# Minibinder substitutions against a LytTR family regulator

The binder covered a patch of strands, helices and loops on a LytTR family two-component transcriptional regulator from Sphingobacteriaceae, shown here as what may be a single domain. Hydrophobic side chains lay among charged groups and exposed backbone on this surface.

Target sequence: MRCLICAIVEDEPLAVQMLKGYISKRSDLTLVATIDNVYDFHVIIKRITPDIIFLDFKTPGFDGDVDKILDQISPNSIVINTSASPLSRFRNKEEIENNNKVYELLKPFSLEKFNECIDFLLAIGHFQ

Starting design, a 64-residue minibinder: MTADEIPEEMADILLKYMTEEEGRVFIEFARAQKSGDEAWRAEMQRRMEEVARRARRRRERARQ

This is the structural model for those sequences.
């Protein structure tokens, strides 16, 4: 069984703690980085390529240009939007169709919803 | 010591001062830690110790 490498981009301590807890309950996930601002994100993401990035777009330093942030991310990484708002709120309508590797897990979410999200991603085979 | 028990201070140094090539070593280290392959874990631990040493030196130089 292949272990998937995760990173968290989130500045709210309780949200980070919740995600760490959910990830720790899965034997198929390993957390390697927690990132609480966009400046560290740009440095760190150049050094590592996680399989999954849990990203809250409200993290400090994200200036509302979500496509610029996503363009920095390897196409081999899956982004899970853990904001309170869907990705479409951060874009105009025409650009939404250009980013097929972003999945939604909007706050508030339960462990059950977290597990459903991960199980879905594993089932569709993105990480082969 | 396991990957999930790396002290926060060391983790911060690694993530900020590793090179891109060393980042690939770090990811392989993390995968090896959850494998049943003792030889692979041992090899990646040795390589990771060198990565950590280099990252610490880069941080030391950056602070001067």
């Amino acid at each position: 069984m292949r272990c998937l490498i995760c990173a968290i981009v989130e500045d709210e301590p309780l949200a980070v703690q919740m995600l760490k807890g959910y990830i720790s309950k899965r034997s198929d996930l390993t957390l390697v980085a927690t990132i609480d601002n966009v400046y560290d994100f740009h440095v760190i993401i150049k050094r590592i390529t996680p399989d999954i990035i849990f990203l809250d777009f409200k993290t400090p330093g994200f200036d509302g240009d979500v496509d610029k942030i996503l363009d920095q991310i390897s196409p081999n990484s899956i982004v899970i939007n853990t904001s309170a708002s869907p990705l479409s709120r951060f874009r105009n309508k025409e650009e939404i169709e250009n980013n097929n590797k972003v999945y939604e897990l909007l706050k508030p979410f339960s462990l059950e919803k977290f597990n459903e999200c991960i199980d879905f991603l594993l089932a569709i085979g993105h990480f082969q | 010591m396991t990957a999930d028990e790396i002290p926060e201070e060391m983790a911060d140094i690694l993530l900020k001062y590793m090179t891109e090539e060393e980042g690939r070593v770090f990811i392989e280290f993390a995968r090896a830690q959850k494998s049943g392959d003792e030889a692979w874990r041992a090899e990646m631990q040795r390589r990771m110790e060198e990565v950590a040493r280099r990252a610490r030196r880069r941080r030391e130089r950056a602070r001067q």

Binder helix 2 rested on target Ile5, Val32 and Ile48, while the loop before it met target Ile44 and Arg47. All structures here were computed, and every effect was judged from the modelled interface rather than measured. Each mutant was compared with the working design, the best one up to that point. Substitutions always refer to the binder.

## 1. L15V

L15V was predicted to weaken binding greatly. Leu15, in the binder's loop, had packed against target Ala33 and Ile44. Valine is shorter and may have fallen short of that surface, although the mutant could not be placed reliably enough to tell.

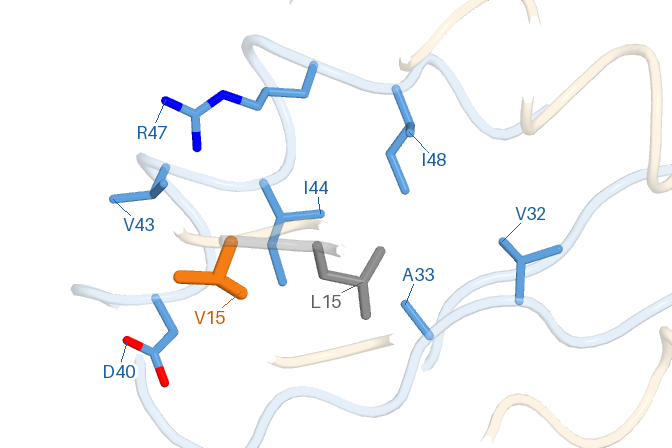
L15V near target Ala33 and Ile44, with the old side chain in gray, the new one in orange and target residues in blue. Only one of the repeated predictions is pictured each time, with dashes for its possible hydrogen bonds; only those that persist from model to model count as bonds in the text.

## 2. E20D

The predicted effect of E20D was negative. Glu20, in binder helix 2, had only grazed target Lys46 and Arg47. Aspartate keeps the charge on a shorter side chain, but the mutant's position was uncertain, and such faint original contacts did not explain the loss.

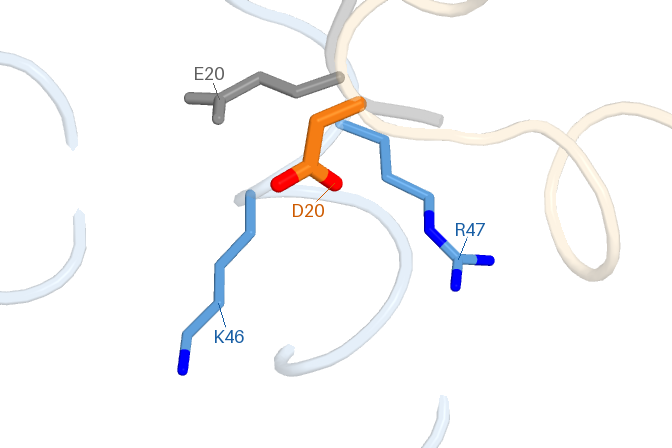
E20D beside target Lys46 and Arg47.

## 3. L15E + M18L + R31V

Together, L15E + M18L + R31V had a strongly negative predicted effect, with no dependable model of the complex. Glutamate put a charge where binder Leu15 had met hydrophobic surface. In helix 2, valine could not reproduce Arg31's salt bridge to target Asp51 or its hydrogen bond to the Cys3 backbone. Neither these changes nor the loop substitution M18L could be blamed individually.

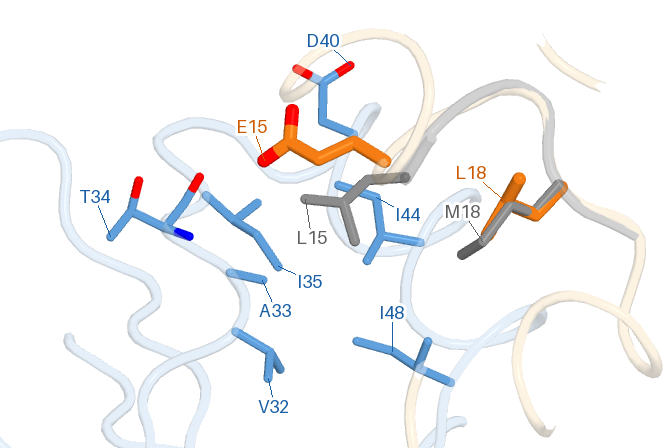
L15E and M18L laid onto the earlier design's pose, near target Ala33, Ile44 and Ile48.

## 4. M18L

On its own, M18L was predicted to strengthen binding, and it entered the working design. Leucine kept methionine's backbone hydrogen bond to target Arg47, and binder Ile6 gained packing against target Val32. The less flexible side chain may have steadied the loop, though its own contacts showed no reason for the gain.

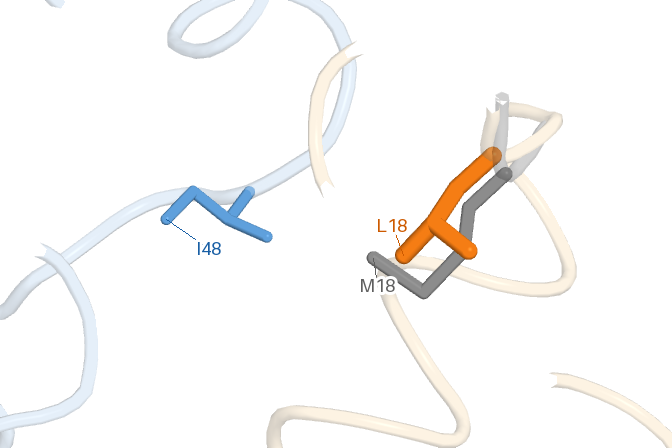
M18L beside target Ile48.

## 5. L15I + T19V + I27L

Predicted binding fell sharply with L15I + T19V + I27L, and no trustworthy pose emerged. Binder Leu15 had packed on target Ala33 and Ile44, Ile27 in helix 2 on Ile5 and Ile48, and Thr19 in the loop had brushed Arg47. The substitutions preserved size but altered branching or removed a hydroxyl, so shape may have mattered at one or more sites.

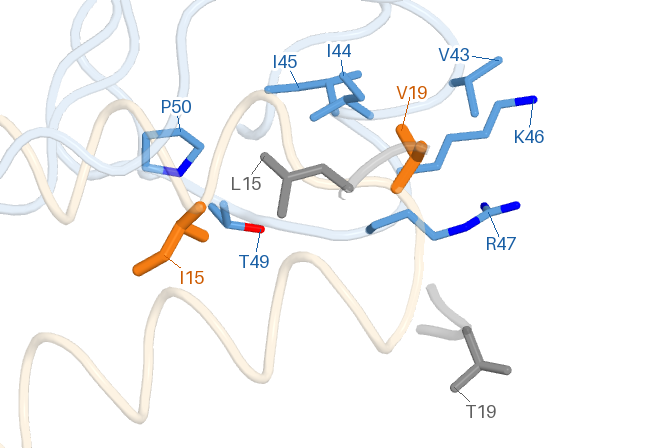
T19V and L15I laid onto the earlier design's pose, near target Ile44 and Arg47.

## 6. E20D

Tried with Leu18 in place, E20D was again predicted to weaken binding. Where glutamate had hardly reached the target, aspartate formed a salt bridge with Arg47. Binder Glu8 also paired with target Lys20, and binder Asp12 met Thr34, but Ile6 lost its packing on target Val32. The added polar contacts evidently did not guarantee a better interface.

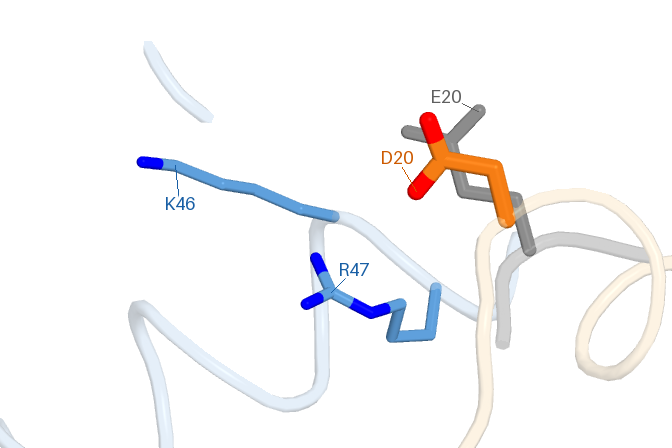
E20D next to target Lys46 and Arg47.

## 7. L15V + K16P + F26Y

The combination L15V + K16P + F26Y had a positive predicted effect and became the working design. In the binder's loop, Val15 packed on target Ile44 and Arg47 instead of Ala33 and Ile44. Pro16 gave up lysine's salt bridge to target Asp40 and its contact with Val43, settling against Ile44. In helix 2, Tyr26 kept phenylalanine's packing on target Val32, reached Ile48 and added a hydrogen bond to the Val32 backbone.

Elsewhere, binder Ala11 and Ile27 gained contact with Val32 as Ile6 lost it, and Asp12 formed a salt bridge with target Lys20. No single substitution could be credited. Since L15V alone had fared badly in the starting design, valine's fit probably depended on the surrounding changes.

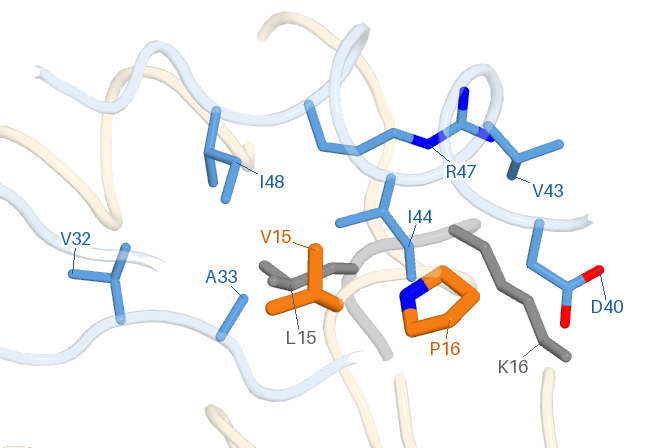
L15V and K16P near target Asp40, Val43, Ile44 and Arg47.

## 8. P16V + G23D + Y26E

P16V + G23D + Y26E was predicted to weaken binding severely, leaving the binder's placement in doubt. The mutant lost the proline that lay on target Ile44 and swapped the ring covering Val32 and Ile48 for a carboxylate. It also added charge at Gly23 in helix 2, which had skimmed target Arg47. Acid beside hydrophobic surface was one plausible cause among several.

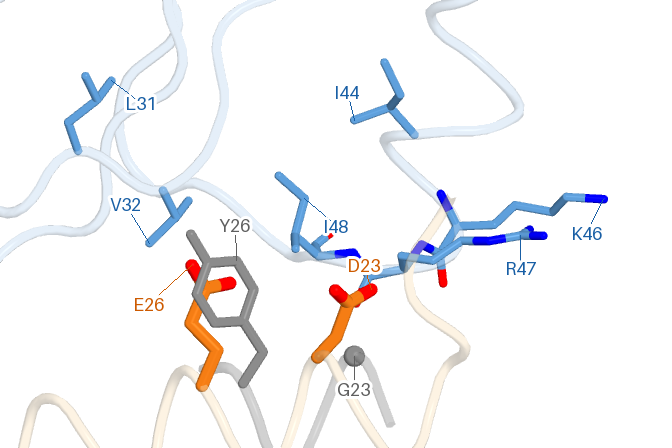
Y26E and G23D laid onto the earlier design's pose, near target Val32, Arg47 and Ile48.

## 9. A11M

For A11M, the predicted effect was negative. Ala11, in binder helix 1, had packed on target Val32 and made a backbone-to-backbone hydrogen bond with Thr34. Methionine reached Leu31 as well but lost that bond. The salt bridge from binder Asp12 to target Lys20 and the packing of Tyr26 on target Ile48 also disappeared, suggesting that the extra bulk displaced the binder.

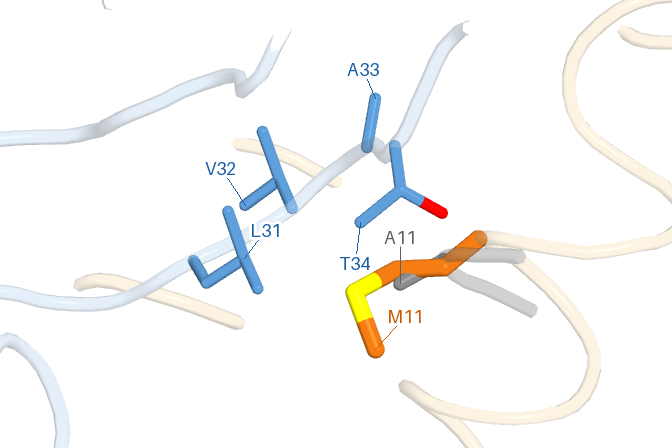
A11M beside target Leu31, Val32 and Thr34.

## 10. D12S + V15A + A30P

A large predicted weakening followed D12S + V15A + A30P, for which no reliable complex was obtained. Serine removed the helix 1 charge that paired with target Lys20, and alanine trimmed the side chain lying on Ile44 and Arg47. Binder Ala30 had scarcely met the target, but proline there could have distorted helix 2. The three effects could not be separated.

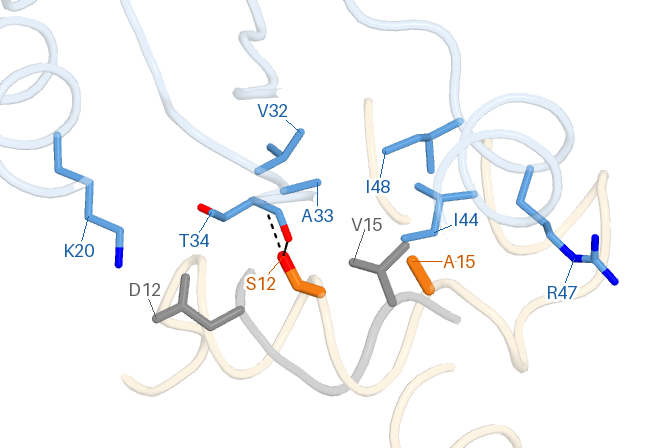
V15A and D12S near target Lys20, Thr34, Ile44 and Arg47.

## 11. P7H

P7H strengthened predicted binding and was carried forward. Pro7, in binder helix 1, had made no lasting contact with the target, whereas histidine hydrogen-bonded to the backbone of target Leu31. Unlike proline, histidine can donate a hydrogen bond, which probably suited this exposed strand.

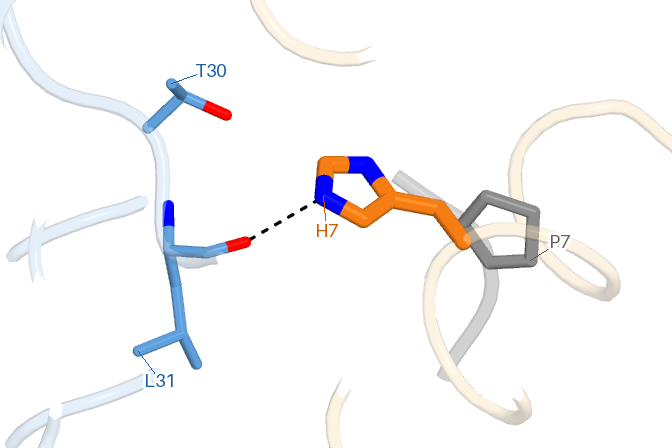
P7H beside target Thr30 and Leu31.

## 12. D12N

D12N left predicted binding about the same and was not kept. Binder Asp12 had made a salt bridge with target Lys20 and a hydrogen bond to Thr34. Asparagine hydrogen-bonded to both, suggesting that a polar group of this size was enough without the charge.

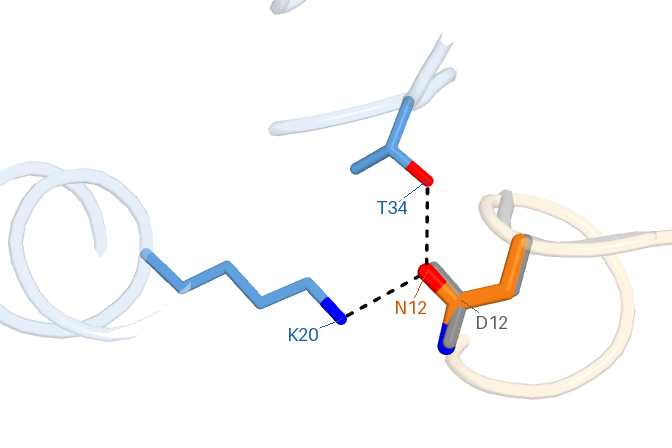
D12N with target Lys20 and Thr34.

## 13. A11G

The predicted effect of A11G was neutral, and the working design kept alanine. Glycine lost the packing on target Val32 but retained the backbone hydrogen bond with Thr34. Taken with A11M, this suggested that a close backbone approach mattered more here than side-chain contact.

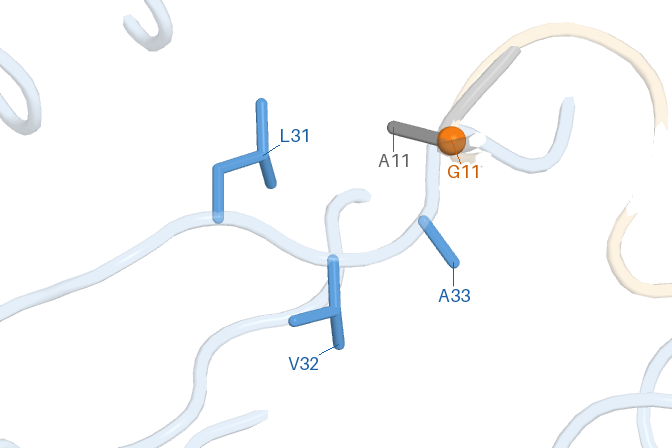
A11G near target Leu31, Val32 and Ala33.

## 14. L18A

With L18A, the predicted effect was strongly negative. The backbone hydrogen bond to target Arg47 survived, but contacts elsewhere did not: binder Val15 came off Arg47, and binder Asp12 and Lys34 lost hydrogen bonds to target Thr34 and the Arg26 backbone, respectively. Leucine's bulk may therefore have supported the binder's overall fit.

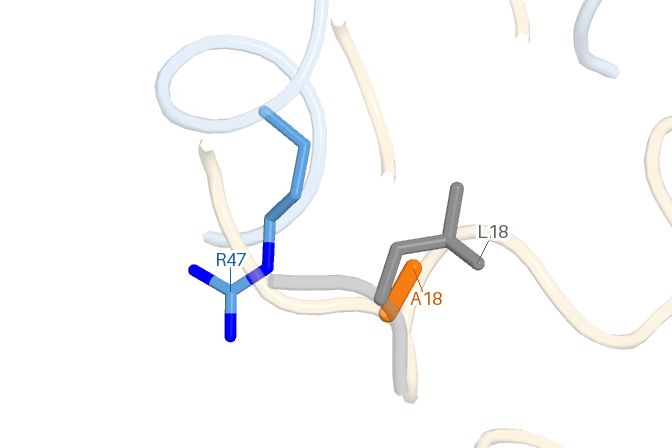
L18A beside target Arg47.

## 15. E20D

In this background, E20D made essentially no difference to predicted binding and was not adopted. Glutamate had just brushed target Lys46. Aspartate formed a salt bridge with Arg47, while binder Val15 lost its packing against that same arginine, so the two changes may have cancelled.

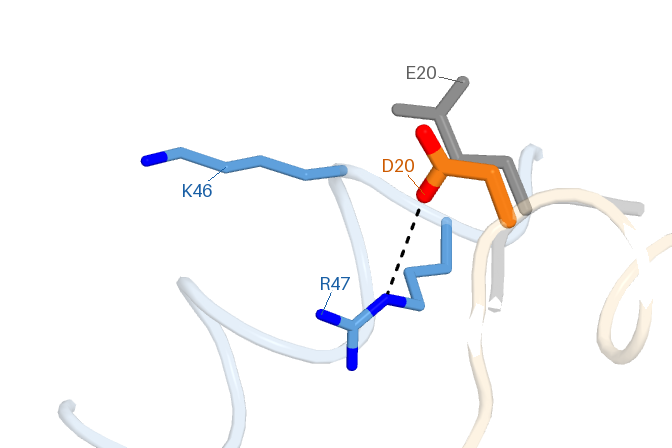
E20D near target Lys46 and Arg47.

## 16. L18Y

L18Y was predicted to weaken binding greatly, and the mutant had no well-defined pose. Binder Leu18 had held target Arg47 through the backbone, which tyrosine could in principle also do. Alongside the methionine and alanine results, this suggested a site suited to a medium aliphatic side chain, with little room for a ring.

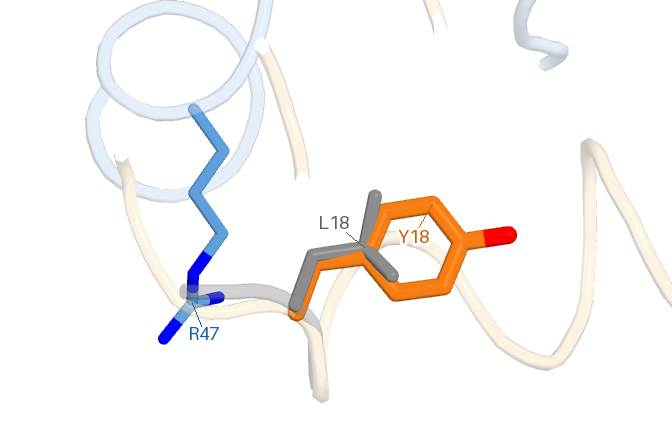
L18Y beside target Arg47.

## 17. P16E + Y26G + I27M

P16E + Y26G + I27M had a large negative predicted effect and gave no credible arrangement of the complex. Glutamate replaced the proline on target Ile44, and glycine removed Tyr26's packing and hydrogen-bonding side chain. Flexible methionine replaced Ile27 against target Ile5, Val32 and Ile48. Lost hydrophobic coverage was a likely cause, though no substitution was isolated.

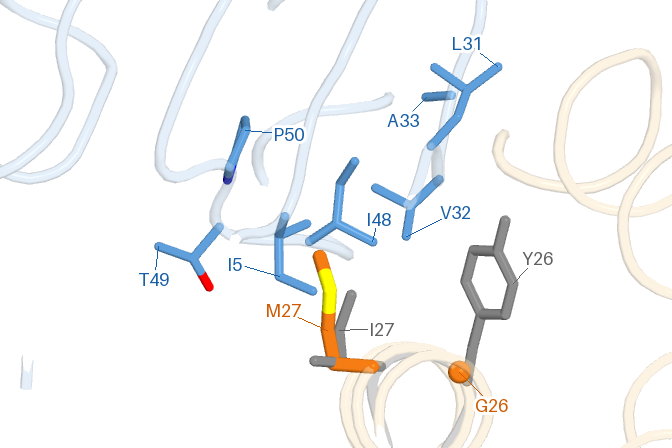
I27M and Y26G laid onto the earlier design's pose, near target Ile5, Val32 and Ile48.

## What the predictions favored

The best design carried P7H + L15V + K16P + M18L + F26Y. It was predicted to bind far more strongly than the start, with a confidently modelled interface.

Final design: MTADEIHEEMADILVPYLTEEEGRVYIEFARAQKSGDEAWRAEMQRRMEEVARRARRRRERARQ

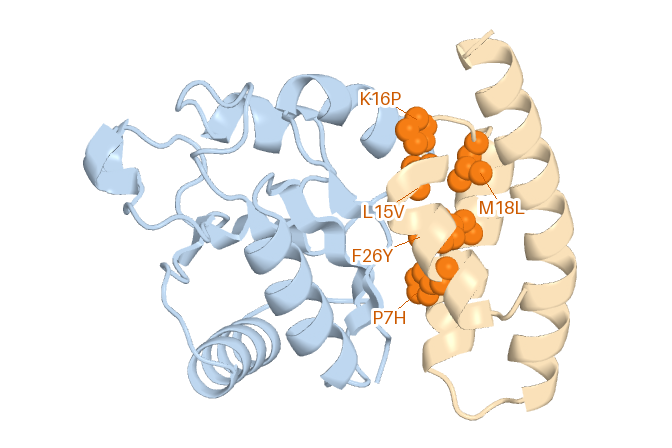
The whole final complex, with the target in pale blue, the binder in pale orange and side chains that differ from the start as orange spheres.

The predictions favored hydrophobic cover for target Ile5, Val32, Ile44 and Ile48, supplied by binder Tyr26 and Ile27 and the Val15 and Pro16 pair, although none was separately shown to help. They also favored hydrogen bonds to the target's backbone, made by binder His7, Ala11, Tyr26, Arg31 and Lys34, with Arg31 additionally pairing with target Asp51.

Binder position 11 suited a small residue, position 12 aspartate or asparagine facing target Lys20 and Thr34, and position 18 leucine beside target Arg47. The changes to avoid were bulk at 11, alanine or tyrosine at 18, and valine at 15 without its accompanying substitutions. Combinations that put acid on the hydrophobic patch or stripped its cover also fared badly, and a salt bridge from position 20 to target Arg47 brought no predicted gain.